# Mutating an antibody Fv against a Phytoplasma australiense phage-associated protein

The target was Phage-Associated Protein from Phytoplasma australiense: MQTHKIDILDVATYLINHQNKNDYTPLKLQKLVFFVYAKNLIDTNQSMFNNDFESWHYGPVSPKLYTNLPKDQKPLNYQQKIKENYDQNIFSQQEKEIMDYVIEKYGPKTATELVNITHRPNSPWERSYISQYFALNNIPDKLIQNYYSQRNRKV

The starting Fv, numbered sequentially along each chain: VH: QVQLVQSGAEVKKPGSSVKVSCKASGYTFTSYLIHWVRQAPGQGLEWMGEIVPKVGLTDYNQRFKGRVTITADESTSTAYMELSSLRSEDTAVYYCARQIDDDDDIDGIWGQGTLVTVSS VL: DIVMTQTPLSLSVTPGQPASISCRSSQSFSSSYSIYYLHWYLQKPGQSPQLLIYEGSKRASGVPDRFSGSGSGTDFTLKISRVEAEDVGVYYCMQTLNDQRTFGQGTKLEIK

The two are predicted to dock like this:
Amino acid sequence: MQTHKIDILDVATYLINHQNKNDYTPLKLQKLVFFVYAKNLIDTNQSMFNNDFESWHYGPVSPKLYTNLPKDQKPLNYQQKIKENYDQNIFSQQEKEIMDYVIEKYGPKTATELVNITHRPNSPWERSYISQYFALNNIPDKLIQNYYSQRNRKV
Amino acid sequence: QVQLVQSGAEVKKPGSSVKVSCKASGYTFTSYLIHWVRQAPGQGLEWMGEIVPKVGLTDYNQRFKGRVTITADESTSTAYMELSSLRSEDTAVYYCARQIDDDDDIDGIWGQGTLVTVSS
Amino acid sequence: DIVMTQTPLSLSVTPGQPASISCRSSQSFSSSYSIYYLHWYLQKPGQSPQLLIYEGSKRASGVPDRFSGSGSGTDFTLKISRVEAEDVGVYYCMQTLNDQRTFGQGTKLEIK
């Protein structure tokens, strides 16, 4: 039985509240939460939150996060109440360090650049996206681990 | 060898549009971002926008206010930049450039440039 | 937009002498992971720009080691330890700290 203390909405809220510039659109945020998930999986060999990522046309997307975000691709801020009773103290120090690393490394990149990164050849997105012709579009942890464990593909 | 070869110089009237091509060779076209940058005579460099060739996703310099459209054709390995409602201030050399991701060497491969002259 | 201010705008150097070009940003490049979103390009006469230095101090492939970049916060410097005739051109810094990339106004390097 795997229950996570943290869900993707907690992570998304942390990222929105700690962005360095008001440029975290829904598209960009989806990529950033994916990189948080991937980084934690690689660093700890454990999932930080439930993996519901799917391979969509513009990269990995969590349907749960998608349904809780506005559809208009305008930058998000803390006034967007994604999670009702958000408390950043639910995060461990290691979880905060992972999220802060992602903010620093990937936060300055455009949504376009982040999409391009997720579309690299043999990426978890690409391998899953190709299989969508057979109605399967989940991005499993194994694909994420196999790709980002390689020397020149670190998250 | 990696190359970006652009279309030839153009002379345009104010109010018209121009479409510059950038043909890639020597690498997998869809694996890298393409940027467009311009340089007015005697001036510095100005970023115009970028495209993910695999899916056609773009970002633009907001100073162009929807006058710029960047596209890519995977079947011909060619990126395009179209600038509409041309003004004399749009006279410049227009460059395409390939970006490698920041986990690898950035080689900064640029096209040769395309002079677009806007005059009455 | 983040404004990148270069100094000097023009520089005349005797071959074999050092050169130094400064770039100041209107916003700080704070980094806990030493990731600096500041890059340097050279445009030689009649040529397209070429990347010299990325992420503050990393040399691009094929760039001679006489070129070095340094700096942090708002202030970055490109140094050429011994200027050669082939180094003539205009040097630009460029920021990628946000999604609207901006260049400095350029520094023209000439041989005296």

All structures and binding effects described here came from computer prediction, and none was measured in a lab.

## Trial 1: light Y36R

The light Y36R variant was predicted to form a tighter complex than the starting design. In CDR-L1, the tyrosine had made no lasting contact with the target. Arginine formed a salt bridge with target E104, hydrogen-bonded to its backbone and rested against target P108. A long, positive side chain reaching an acidic helix residue probably explained the gain, although some heavy-chain contacts also rearranged. This variant became the reference, the design on which further mutations were made.

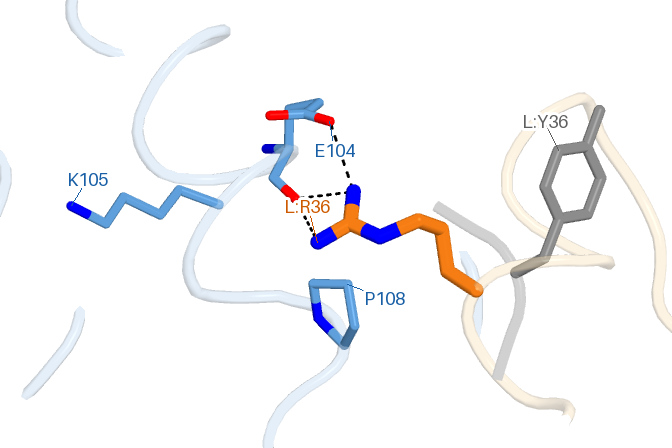
Light Y36R near target E104, K105 and P108, with the old binder laid onto the new pose (old side chain gray, new one orange, target residues blue). Dashes in these pictures mark polar contacts in a single prediction; the description keeps to bonds found in a majority of the models.

## Trial 2: heavy V52I

Heavy V52I greatly weakened predicted binding and was dropped. In CDR-H2, isoleucine touched target T112, V115 and N116 just as valine had, but nearby heavy E50 lost its hydrogen bond to target T112. The extra carbon may have crowded a snug site against the helix, though the contacts hardly accounted for so large a loss.

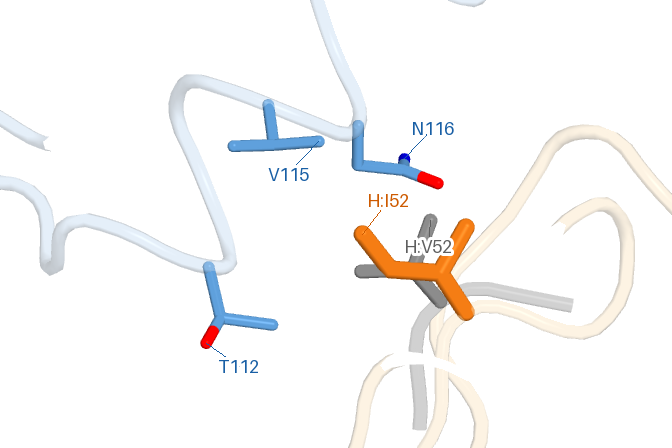
Heavy V52I beside target T112, V115 and N116.

## Trial 3: heavy V52D + light Y33F + light Y37D

Modelled against the target, heavy V52D + light Y33F + light Y37D bound far less strongly than the reference and was discarded. No reliable pose emerged, so only the old contacts offered clues. Heavy V52 had lain against target T112, V115 and N116, light Y33 against target N20 and E104, and light Y37 against target K21 and P108. Burying aspartate at packing sites was plausibly costly, but no single mutation could be blamed.

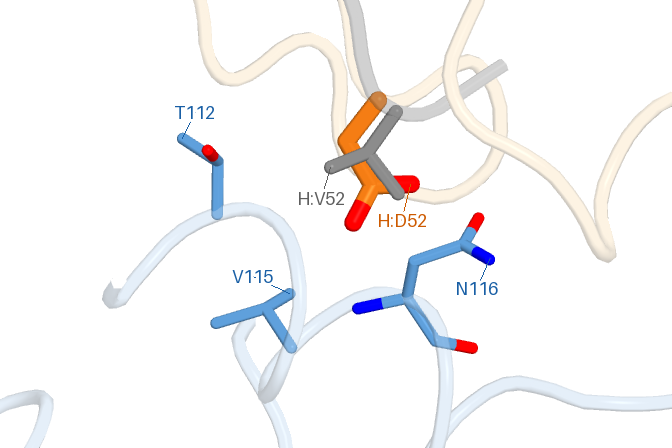
Heavy V52D laid onto the earlier pose, with target T112, V115 and N116.

## Trial 4: light L38F + light T96S + light L97N

Introducing light L38F + T96S + L97N raised predicted binding, and all three were carried forward. In CDR-L3, L97 had simply leaned on target K21. Asparagine hydrogen-bonded to target N20 and the K21 backbone and touched D23, so an amide seemed to suit this polar loop. Light S96 gave up threonine's backbone hydrogen bond to target K21 and only grazed target P108 and T110, while light position 38 had no steady contact before or after. New hydrogen bonds also joined light Y37 to target D23 and light D99 to the target A111 backbone. The three contributions were not separated.

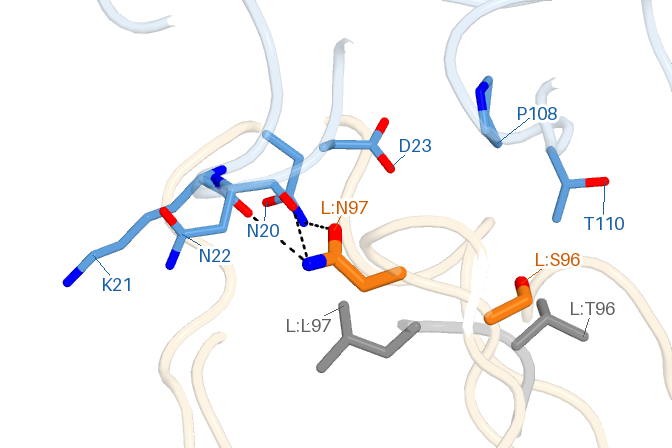
Light L97N and T96S with target N20, K21, N22, D23, P108 and T110.

## Trial 5: heavy D101Y + light S31R + light I35S

The complex with heavy D101Y + light S31R + light I35S was predicted to be far weaker, so the reference stood. Heavy D101 in CDR-H3 had formed a salt bridge with target R120, light S31 had brushed target N20, and light I35 had lacked a steady partner. Tyrosine could not supply that salt bridge, but the variant could not be placed with confidence and the cause stayed open.

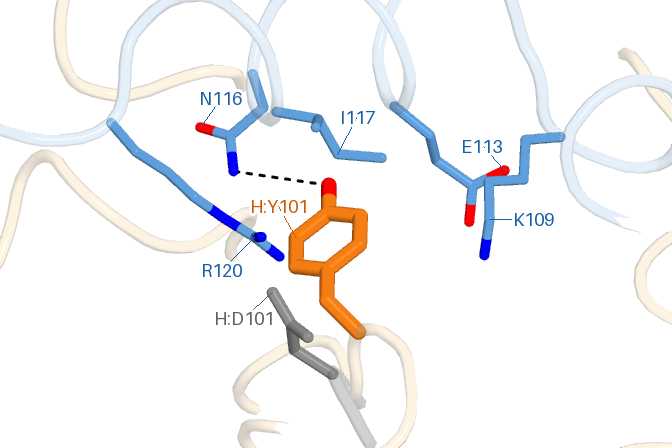
Heavy D101Y with target K109, E113, N116, I117 and R120.

## Trial 6: heavy Y32N + heavy V52A + light S31R

Heavy Y32N + heavy V52A + light S31R weakened computed binding and was not kept. Heavy N32 turned a glancing contact with target N116 into a hydrogen bond. However, heavy A52 lost target V115 and scarcely reached T112 and N116, and light R31 found no partner. The pose shifted, and heavy S31, E50 and V55 lost hydrogen bonds while heavy D59 gained some. Alanine may have been too small to seat CDR-H2 as valine had.

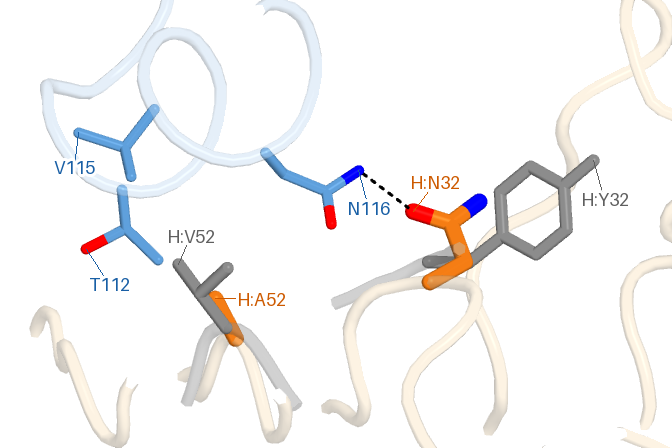
Heavy V52A and Y32N near target T112, V115 and N116.

## Trial 7: heavy L57V + heavy D101Y + light Y37Q

For heavy L57V + heavy D101Y + light Y37Q, predicted binding fell far below that of the reference, which stayed. Shortening heavy L57 preserved contact with target Y58 but lost T112 and V115. Heavy Y101 traded the salt bridge to target R120 for packing along N116, I117 and R120. Light Q37 hydrogen-bonded to target K21 and the P108 backbone, where tyrosine had bonded to D23 and the G107 backbone. The new contacts apparently did not repay the combined losses.

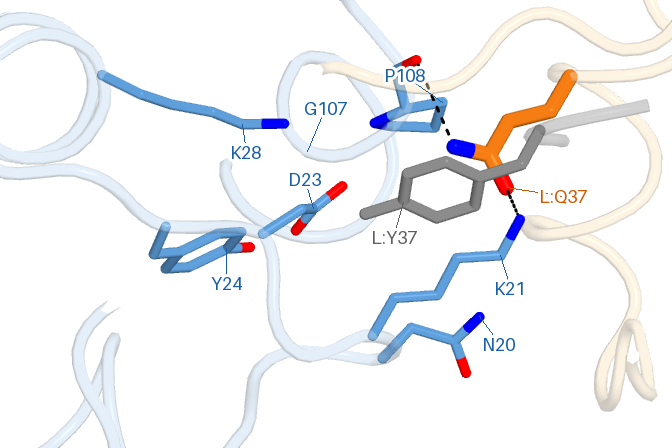
Light Y37Q among target N20, K21, D23, G107 and P108.

## Trial 8: heavy Y32N + light S31T + light N98R

Introducing heavy Y32N + light S31T + light N98R lowered predicted binding, leaving the reference unchanged. Heavy N32 again hydrogen-bonded to target N116, and light T31 made no stable contact. Light R98 lost the backbone hydrogen bond to target D23 and merely skimmed K21 and T110. Light Y37 and D99 also lost the hydrogen bonds gained in trial 4, suggesting that the light chain's polar network had been disturbed.

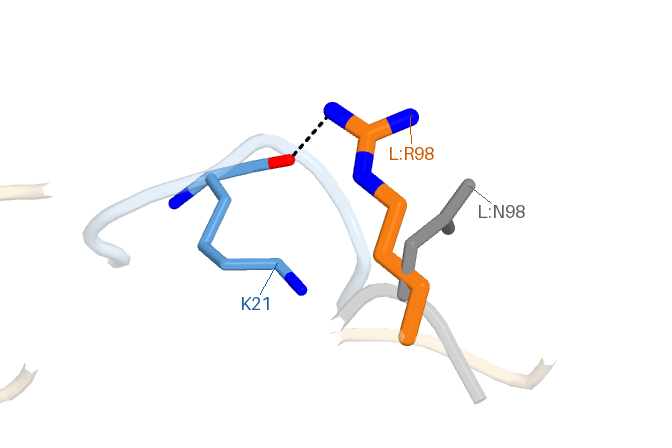
Light N98R near target K21, with the old binder laid onto the new pose.

## Trial 9: heavy L57T + light Y33R + light R101Y

The heavy L57T + light Y33R + light R101Y complex was computed to be far weaker than the reference and was set aside. Its geometry was too uncertain to read. Heavy L57 had covered target Y58, T112 and V115, light Y33 had rested on target I103 and E104, and light R101 had made a salt bridge with target E113. Changing both packing sites while removing that charge pair was probably too much.

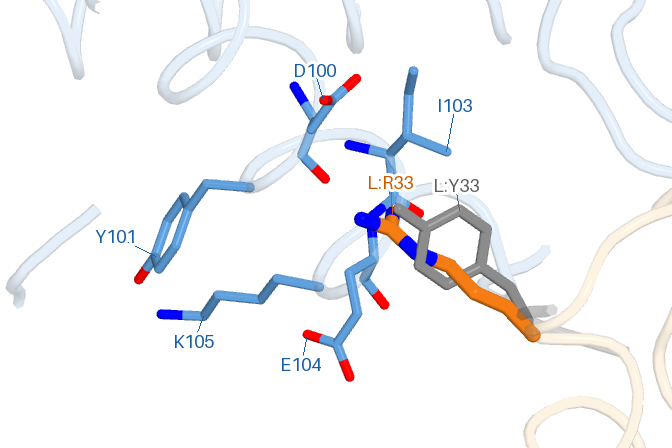
Light Y33R laid onto the earlier pose, with target D100, Y101, I103, E104 and K105.

## Trial 10: light I35P

Light I35P weakened modelled binding and was dropped. Neither side chain held a steady target contact, yet light Y37 lost its hydrogen bond to target D23 while picking up K21. Light E55 also lost its salt bridge to target K109, and heavy V55 its backbone hydrogen bond to target H57. Proline restricts the backbone and lacks an amide hydrogen, so it may have acted by reshaping CDR-L1.

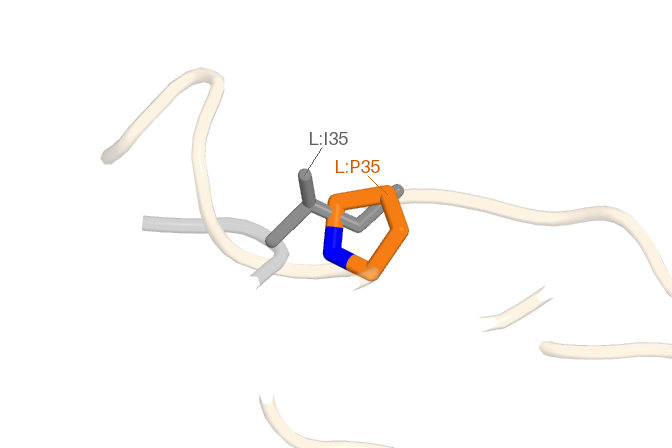
Light I35P, with no target residue close enough to draw.

## Trial 11: heavy L33D + light F29I + light S30R

When modelled with the target, heavy L33D + light F29I + light S30R bound far less strongly than the reference and was rejected. There was no dependable pose. Previously, heavy L33 had packed against target T112, E113 and N116, while light F29 had grazed target N20 and the light S30 backbone had hydrogen-bonded to it. Aspartate beside target E113 could have replaced packing with repulsion, though it was never tested alone.

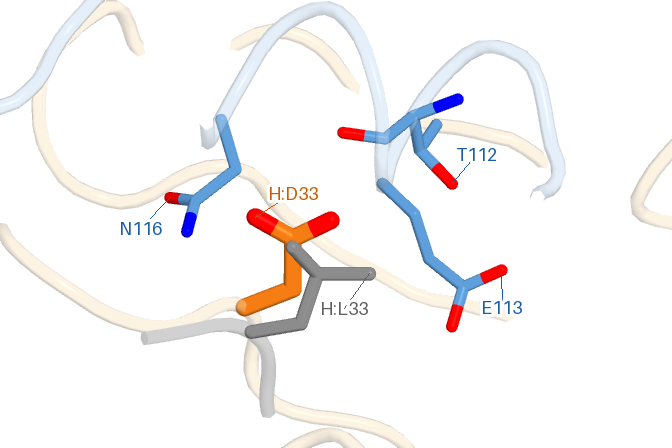
Heavy L33D laid onto the earlier pose, with target T112, E113 and N116.

## Trial 12: heavy F29S + heavy G108M + light S30Y

Introducing heavy F29S + heavy G108M + light S30Y raised predicted binding greatly, making this the new reference. The mutated residues' own contacts explained little. Heavy S29 gained only a faint touch on target P121, heavy position 108 still had no steady contact, and light Y30 kept serine's backbone hydrogen bond to target N20.

Nearby in CDR-H1, heavy S31 exchanged a hydrogen bond from its own backbone for packing against target N116 and side-chain hydrogen bonds to it. Meanwhile heavy V52 lost target V115, and heavy D101 lost its salt bridge with target R120. The benefit may have come from loops settling differently, with no one mutation shown to be responsible.

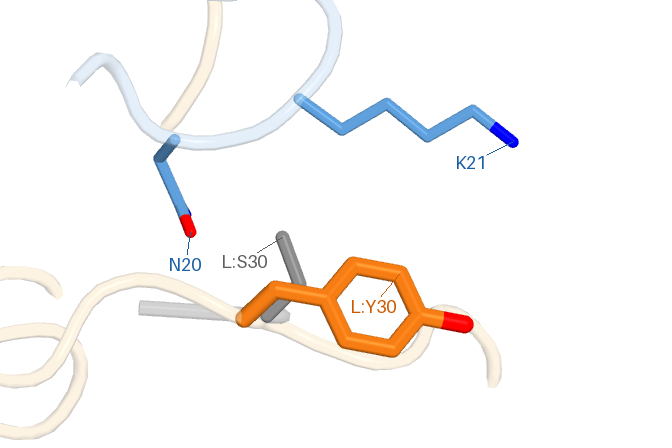
Light S30Y beside target N20 and K21.

## Trial 13: light D99N

The light D99N complex was predicted to be about as tight as the reference, so aspartate stayed. Asparagine stopped packing against target A111 but kept the hydrogen bond to its backbone and the contact with T110. This suggested that hydrogen bonding mattered more than charge at this CDR-L3 position.

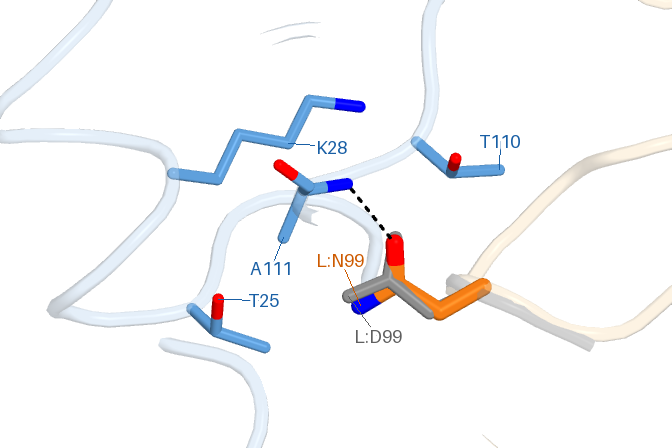
Light D99N with target T25, K28, T110 and A111.

## Trial 14: heavy D104S

Heavy D104S weakened predicted binding and was not retained. The CDR-H3 aspartate had lain against target K105, whereas serine made no lasting contact. Losing a negative charge near lysine may have mattered even without a salt bridge. Light S31 also lost target N20, and light N97 its hydrogen bond to the target K21 backbone.

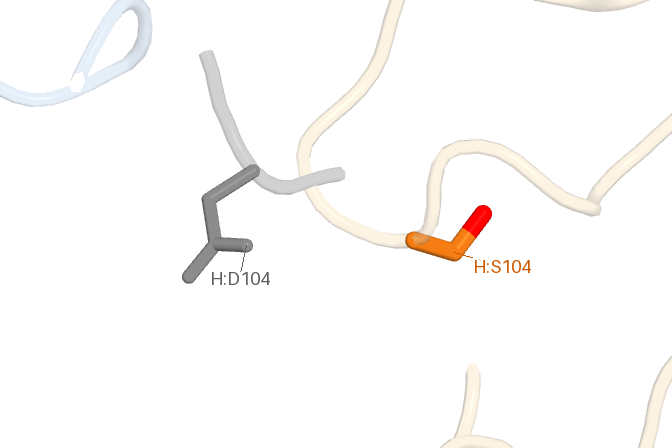
Heavy D104S, with the old binder laid onto the new pose and no target residue close enough to draw.

## Trial 15: light F29L

For light F29L, computed binding was weaker than for the reference, and phenylalanine stayed. Its ring had packed against target N20, a contact leucine did not hold. Light Y37 also lost packing with target N20 and D23, and light N97 its hydrogen bond to the target K21 backbone. The ring probably helped brace the light-chain loops against this part of the target.

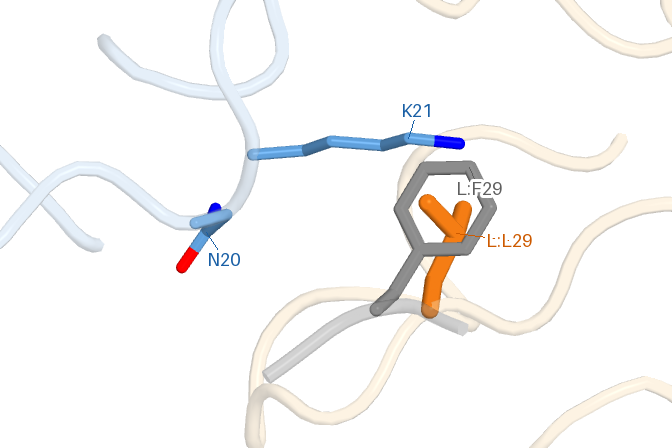
Light F29L near target N20 and K21.

## The final design and what the target favored

The best design came from trial 12 and was predicted to bind far better than the start, with a confidently modelled interface. It carried heavy F29S + G108M and light S30Y + Y36R + L38F + T96S + L97N.

Its sequence was: VH: QVQLVQSGAEVKKPGSSVKVSCKASGYTSTSYLIHWVRQAPGQGLEWMGEIVPKVGLTDYNQRFKGRVTITADESTSTAYMELSSLRSEDTAVYYCARQIDDDDDIDMIWGQGTLVTVSS VL: DIVMTQTPLSLSVTPGQPASISCRSSQSFYSSYSIRYFHWYLQKPGQSPQLLIYEGSKRASGVPDRFSGSGSGTDFTLKISRVEAEDVGVYYCMQSNNDQRTFGQGTKLEIK

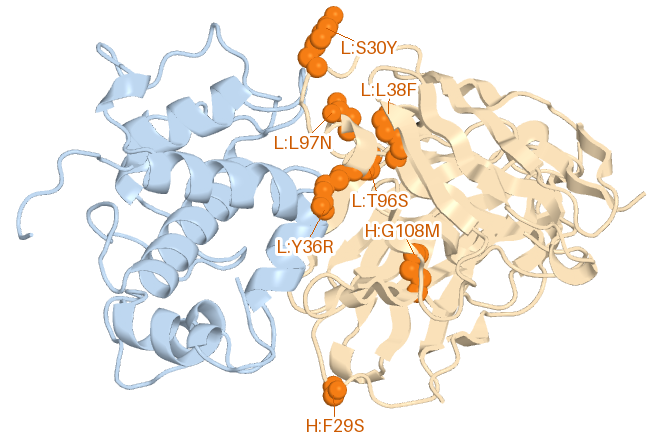
The whole final complex, with the target pale blue, the binder pale orange and side chains that differ from the start as orange spheres.

On the heavy chain, the predictions favored aliphatic side chains at L33, V52 and L57 against the target helix around T112 to N116, flanked by hydrogen bonds from S31, E50 and Q99. Complementary charges surrounded this patch. Light R36 paired with target E104, light R101 with target E113, light E55 with target K109 and heavy K54 with target E126, while heavy D104 lay against target K105. Of these charged residues, only light R36 and heavy D104 were supported by single mutations.

At the target loop from N20 to D23, the predictions favored aromatic light F29 and Y37 alongside hydrogen-bonding light N97 and N98. Light position 99 accepted either an acid or an amide. The clearest things to avoid were isoleucine at heavy 52, proline at light 35, serine at heavy 104 and leucine at light 29. Combined mutations also argued, less directly, against shrinking heavy V52 or L57 and against putting aspartate at packing positions.